A loop phenylalanine, with an arginine beside it and a largely hydrophobic helix nearby, is the most distinctive residue of the site examined here on bovine retinol-binding protein 5. Mutants of a nanobody directed at this site were each made from the running best, initially the starting design, and compared with it. All structures and effects were computed rather than measured, by comparing predicted interfaces.

Target sequence: PPNLTGYYRFVSQKNLEDYLQALNVNMALRKIALLLKPDKEIDQRGNHMTVKTLSTFRNYVLEFEVGVEFEEDLRTVDGRKCQTIVTWEEEQLVCVQKGEVPNRGWRLWLEEEMLYQEVTARDAVCQCVFRKVK

Starting nanobody, numbered sequentially rather than by an antibody scheme: QVQLQESGGGLVQPGGSLRLSCAASGFTFDDYIMSWVRQAPGEGREWVSSILYRTGLPYYADSVKGRFTIARDNVKNTLYLLMDSLKSDDTAVYYCARVDFDTSETSWGQGTQVTVSS

The first mutant combined S50M in CDR2, where serine lay against target Ile32, with D102Y in CDR3, where aspartate formed a salt bridge to target Arg58 and touched Arg75. Predicted binding was far weaker. The mutant could not be placed reliably, so crowding at position 50 could not be distinguished from an effect at 102.

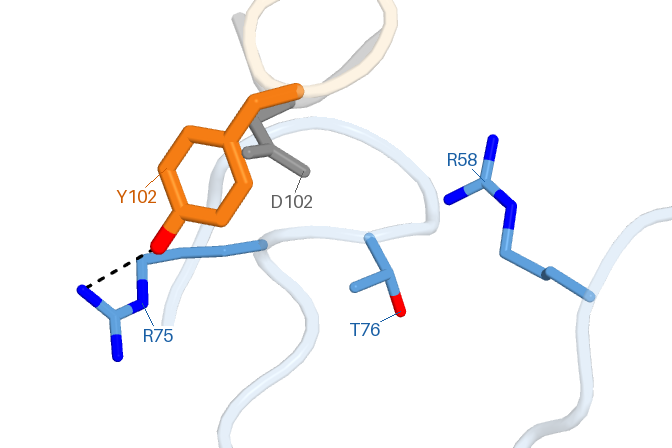
D102Y is shown with target Arg58, Arg75 and Thr76, with the old side chain gray, the new one orange and target residues blue. Here and below, any dashes link polar atoms that lie close in one sampled model; the text follows the consensus of the predictions, so the two can differ.

S104M and T106F replaced two CDR3 residues that hydrogen-bonded to target Asn26, the serine through its backbone. The predicted effect was negative. No dependable pose emerged, although two larger hydrophobic groups may have suited this polar contact poorly.

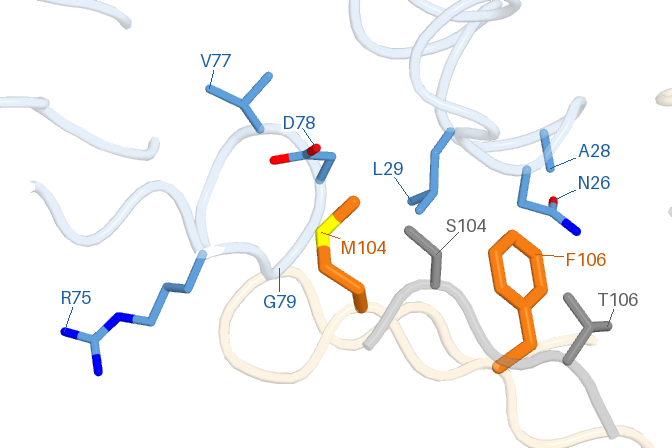
S104M and T106F are shown with target Asn26, Ala28, Leu29, Arg75, Val77, Asp78 and Gly79.

S104H alone altered the residue whose backbone bonded to target Asn26. Predicted binding was essentially unchanged. Histidine kept that bond, packed against target Val25, Leu29 and Asp78, and bonded to the Val77 backbone. The added contacts gave no evident advantage, and the substitution was not retained.

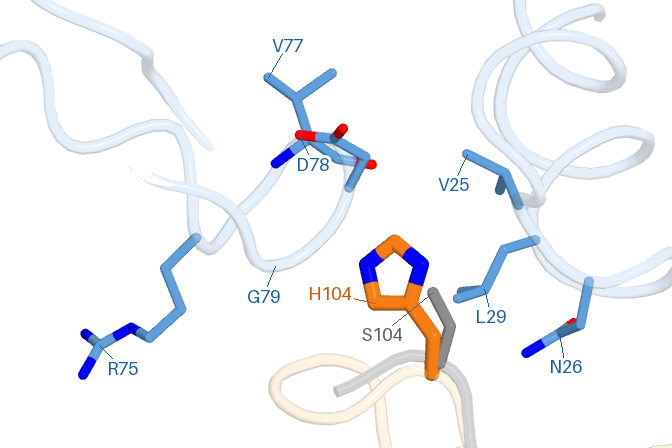
S104H is shown with target Val25, Asn26, Leu29, Arg75, Val77, Asp78 and Gly79.

S35I changed a CDR1 serine that grazed target Ala28, while T106L changed the threonine bonded to target Asn26. The pair was predicted to weaken binding. With no reliable pose, added bulk at 35 and loss of the hydroxyl at 106 both remained plausible causes.

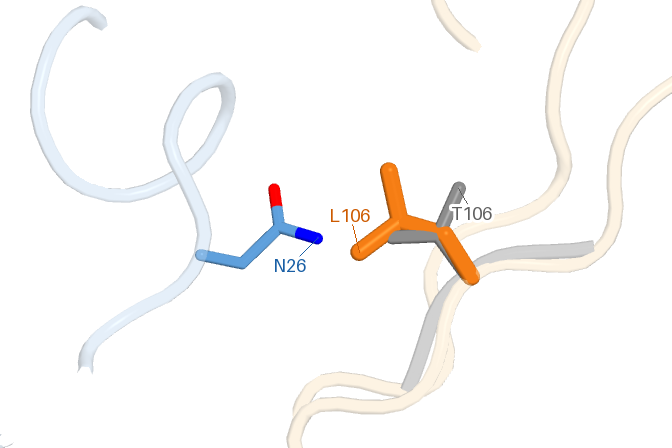
T106L is shown with target Asn26, with the mutant laid onto the earlier design's pose.

S50T added a methyl group to the serine resting against target Ile32. This mutant ranked lower, and its placement was uncertain. Because threonine retains a hydroxyl, the result suggested little room for a branched side chain here.

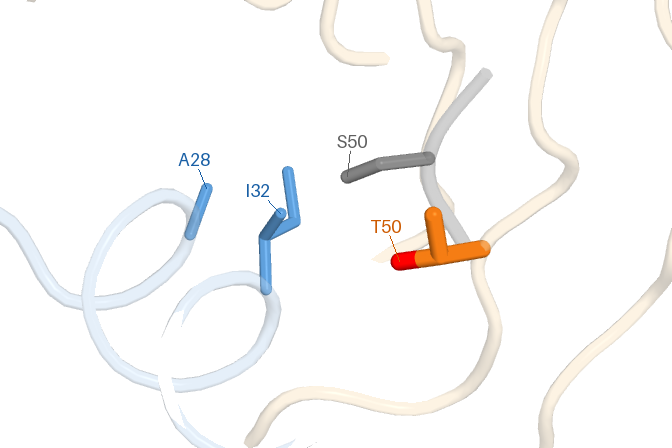
S50T is shown with target Ala28 and Ile32.

R54Q, at a CDR2 arginine bonded to the backbone of target Phe57, was paired with S104H, at the serine bonded to target Asn26. The predicted effect was neutral. Gln54 made no persistent contact, while His104 again met target Val25, Leu29, Val77 and Asp78. Since S104H alone was also neutral, the arginine's hydrogen bond appeared dispensable.

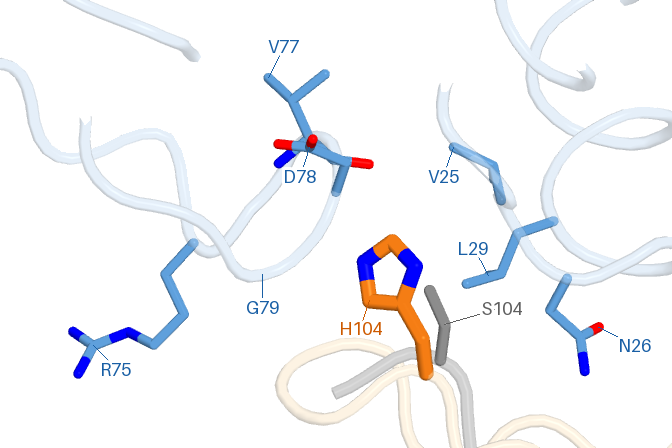
S104H is shown with target Val25, Asn26, Leu29, Arg75, Val77, Asp78 and Gly79.

V99S and D102W replaced the CDR3 valine against target Leu29 and the aspartate that engaged target Arg58 and Arg75. Predicted binding was far stronger, and this mutant became the running best. Trp102 lay against target Arg75 and Thr76, whereas Ser99 only brushed target Asn26 and Ala28. Binder Ile33 gained target Leu29, although binder Trp47 lost target Ala28 and Ser104 lost its backbone bond. A broad indole against the arginine and threonine may have outweighed the lost salt bridge, but neither substitution was tested alone.

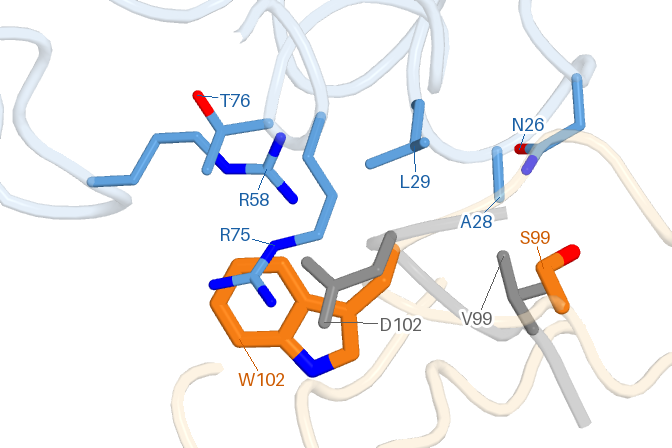
D102W and V99S are shown with target Asn26, Ala28, Leu29, Arg58, Arg75 and Thr76.

I33L altered a CDR1 contact with target Leu29 and Ile32, and Y59W a CDR2 contact with target Ile32, Leu35 and Phe57. The mutant ranked about level with the running best and was set aside. Both new residues kept those partners. Target Ala28 gained contacts with binder Leu33 and Trp47, while target Met27 lost binder Val37. These conservative exchanges seemed to offer equivalent packing.

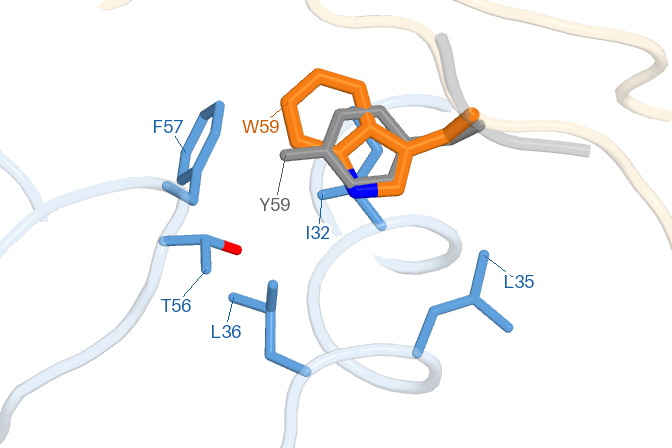
Y59W is shown with target Ile32, Leu35, Leu36, Thr56 and Phe57.

S104H was next made where the serine only skimmed target Asn24, Val25 and Asn26. It was predicted to strengthen binding and was carried forward. Histidine packed against target Val25, Asn26 and Asp78 and hydrogen-bonded to both the backbone and side chain of Asn26. Elsewhere, binder Ile33 traded target Ile32 for Ala28. The imidazole probably restored an attachment to Asn26 that serine had still provided in the starting design, which would explain its earlier neutrality.

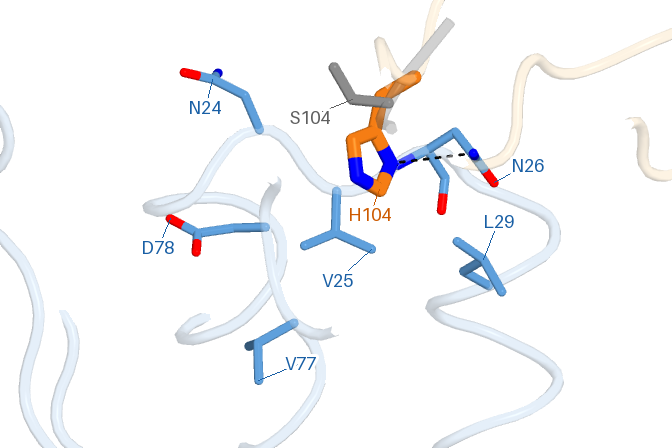
S104H is shown with target Asn24, Val25, Asn26, Leu29, Val77 and Asp78.

W102D and H104G removed the indole from target Arg75 and Thr76 and the imidazole from target Val25, Asn26 and Asp78. The predicted effect was strongly negative. Asp102 made only glancing contacts, without recovering its salt bridge, and Gly104 offered just a backbone bond to target Asn26. Lost packing by the two rings was the likely cause, in unknown shares.

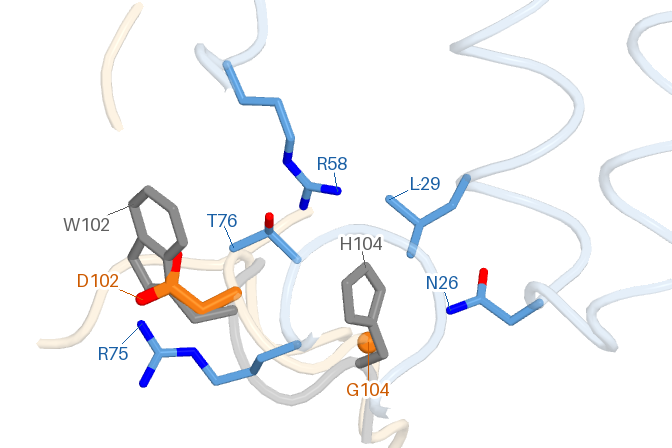
H104G and W102D are shown with target Asn26, Leu29, Arg58, Arg75 and Thr76, with the old binder laid onto the new pose.

L52E and L57R changed two CDR2 leucines, the first lying against target Phe57 and the second lacking a stable partner. The mutant was expected to be a stronger binder and became the running best. Glu52 stayed against target Phe57 and added a salt bridge to Arg58, while binder Arg57 bonded to the backbone of target Thr56. Binder Ile33 also regained target Ile32. Either substitution, or both, may have helped by adding a polar attachment to this loop while its phenylalanine remained in contact.

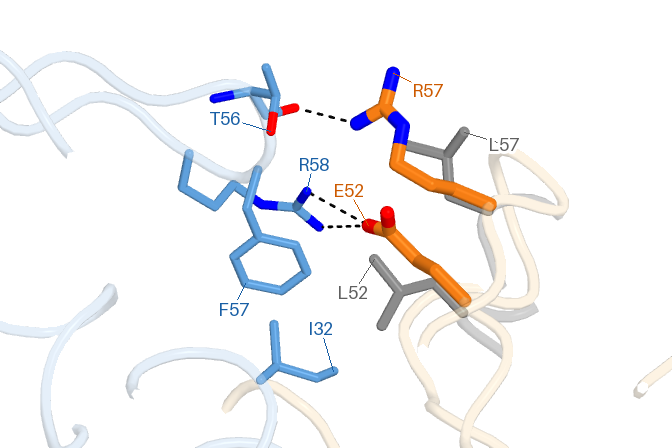
L52E and L57R are shown with target Ile32, Thr56, Phe57 and Arg58.

Y59L replaced the tyrosine lying across target Ile32 and Leu35. Predicted binding was much weaker, and no trustworthy pose was obtained. Given the earlier tolerance of tryptophan, this part of the helix appeared to need a broad aromatic partner, beyond hydrophobicity alone.

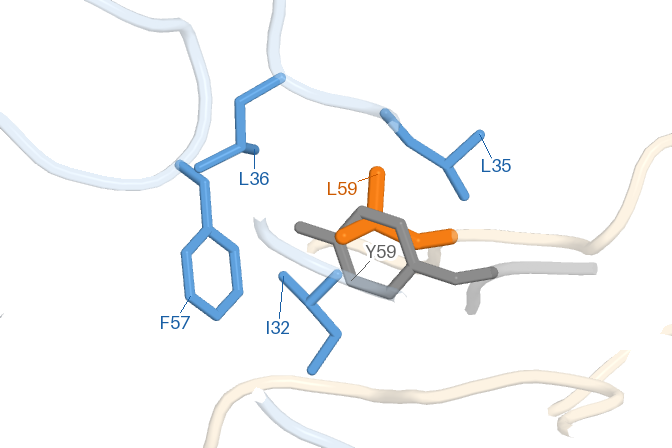
Y59L is shown with target Ile32, Leu35, Leu36 and Phe57.

S50E and S99T enlarged two serines in light contact with the target, the former at Ala28 and Ile32 and the latter at Asn26 and Ala28. The mutant ranked far lower and had no well-defined pose. A carboxylate beside nonpolar helix residues would be costly to bury, though the threonine may also have contributed.

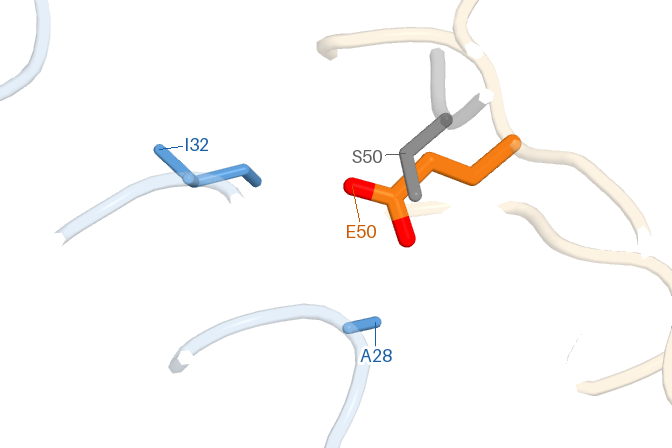
S50E is shown with target Ala28 and Ile32.

S50R alone changed the serine bordering target Ala28 and Ile32. It was predicted to weaken binding greatly. The complex could not be modelled with confidence, but every mutant with a larger residue here had ranked lower regardless of charge, pointing to limited space.

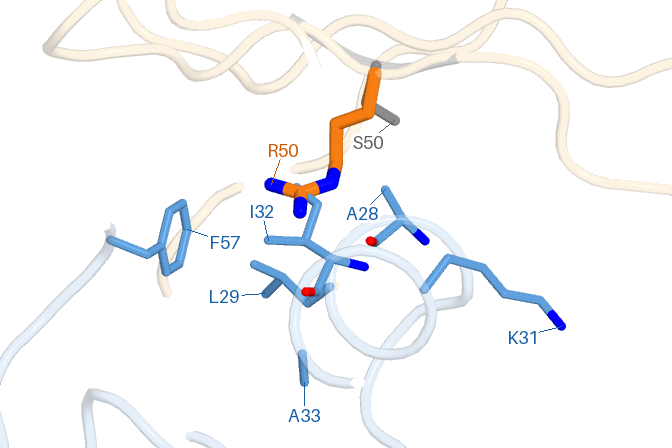
S50R is shown with target Ala28, Leu29, Lys31, Ile32, Ala33 and Phe57, with the mutant laid onto the earlier design's pose.

I33L, at the isoleucine touching target Ala28, Leu29 and Ile32, was combined with Y59P, at the tyrosine on target Ile32 and Leu35. The result was expected to be a much weaker binder. Leu33 kept target Leu29 and Ile32, but Pro59 scarcely reached the helix. In CDR3, Asp100, Phe101 and Trp102 lost target Asn26, Phe57 and Thr76, respectively. As I33L had been tolerated alongside Y59W, replacing the aromatic ring with proline was the likelier cause.

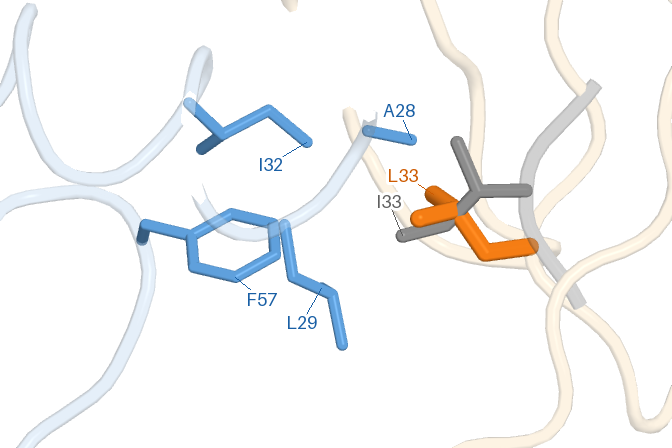
I33L is shown with target Ala28, Leu29, Ile32 and Phe57.

W102D and H104L exchanged the tryptophan on target Arg75 and Thr76 and the histidine on target Val25, Asn26 and Asp78. The predicted effect was large and negative. Leu104 touched target Leu29 and Asp78 and made a backbone bond to Asn26, but Asp102 hardly met target Arg75. The pose shifted, and binder Glu52 lost its salt bridge. Hydrophobic bulk at 104 apparently could not make up for the two rings.

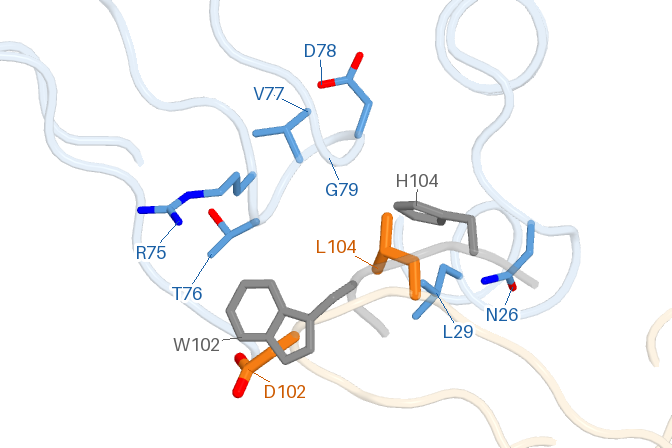
H104L and W102D are shown with target Asn26, Leu29, Arg75, Thr76, Val77, Asp78 and Gly79.

E52R reversed the charge facing target Phe57 and Arg58, and H104N replaced the histidine at target Val25, Asn26 and Asp78. Predicted binding was weaker. Arg52 still touched target Phe57 and bonded to its backbone, but the salt bridge was gone. Asn104 bonded to target Asn24 and Asn26 and touched Val25, without packing against Asp78. Like charges near target Arg58, reduced packing at 104, or both may have been responsible.

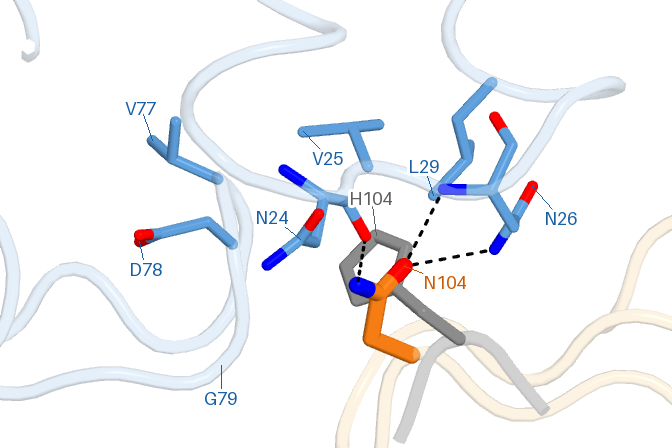
H104N is shown with target Asn24, Val25, Asn26, Leu29, Val77, Asp78 and Gly79.

The best design overall carried L52E, L57R, V99S, D102W and S104H. It ranked far higher than the starting design, and its interface was predicted with confidence.

Final sequence: QVQLQESGGGLVQPGGSLRLSCAASGFTFDDYIMSWVRQAPGEGREWVSSIEYRTGRPYYADSVKGRFTIARDNVKNTLYLLMDSLKSDDTAVYYCARSDFWTHETSWGQGTQVTVSS

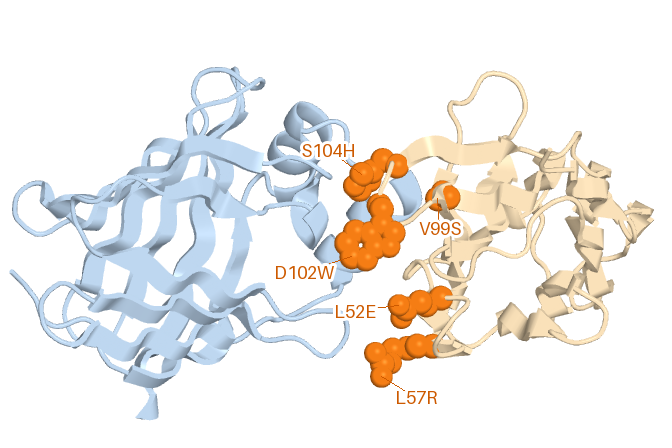
The whole final complex is shown with the target pale blue, the binder pale orange and the side chains that differ from the start as orange spheres.

Taken together, the predictions favored hydrophobic cover for the target helix from Met27 to Leu35, supplied by binder Ile33, framework Val37 and Trp47, and an aromatic residue at 59. At the target's Phe57 loop they favored binder Glu52 and Arg57 as a pair, engaging target Arg58 and the Thr56 backbone. Binder Phe101, which was never varied, bridged target Leu29, Phe57, Arg58 and Thr76. Elsewhere in CDR3 they favored tryptophan at 102 against target Arg75 and Thr76, together with serine at 99 and, in that setting, histidine at 104 to pack and hydrogen-bond at target Asn26. They disfavored enlarging binder Ser50 or removing the aromatic ring at 59. On the evidence of double substitutions only, they also disfavored stripping the rings from 102 and 104, a positive charge at 52, and bulky hydrophobic residues at 106.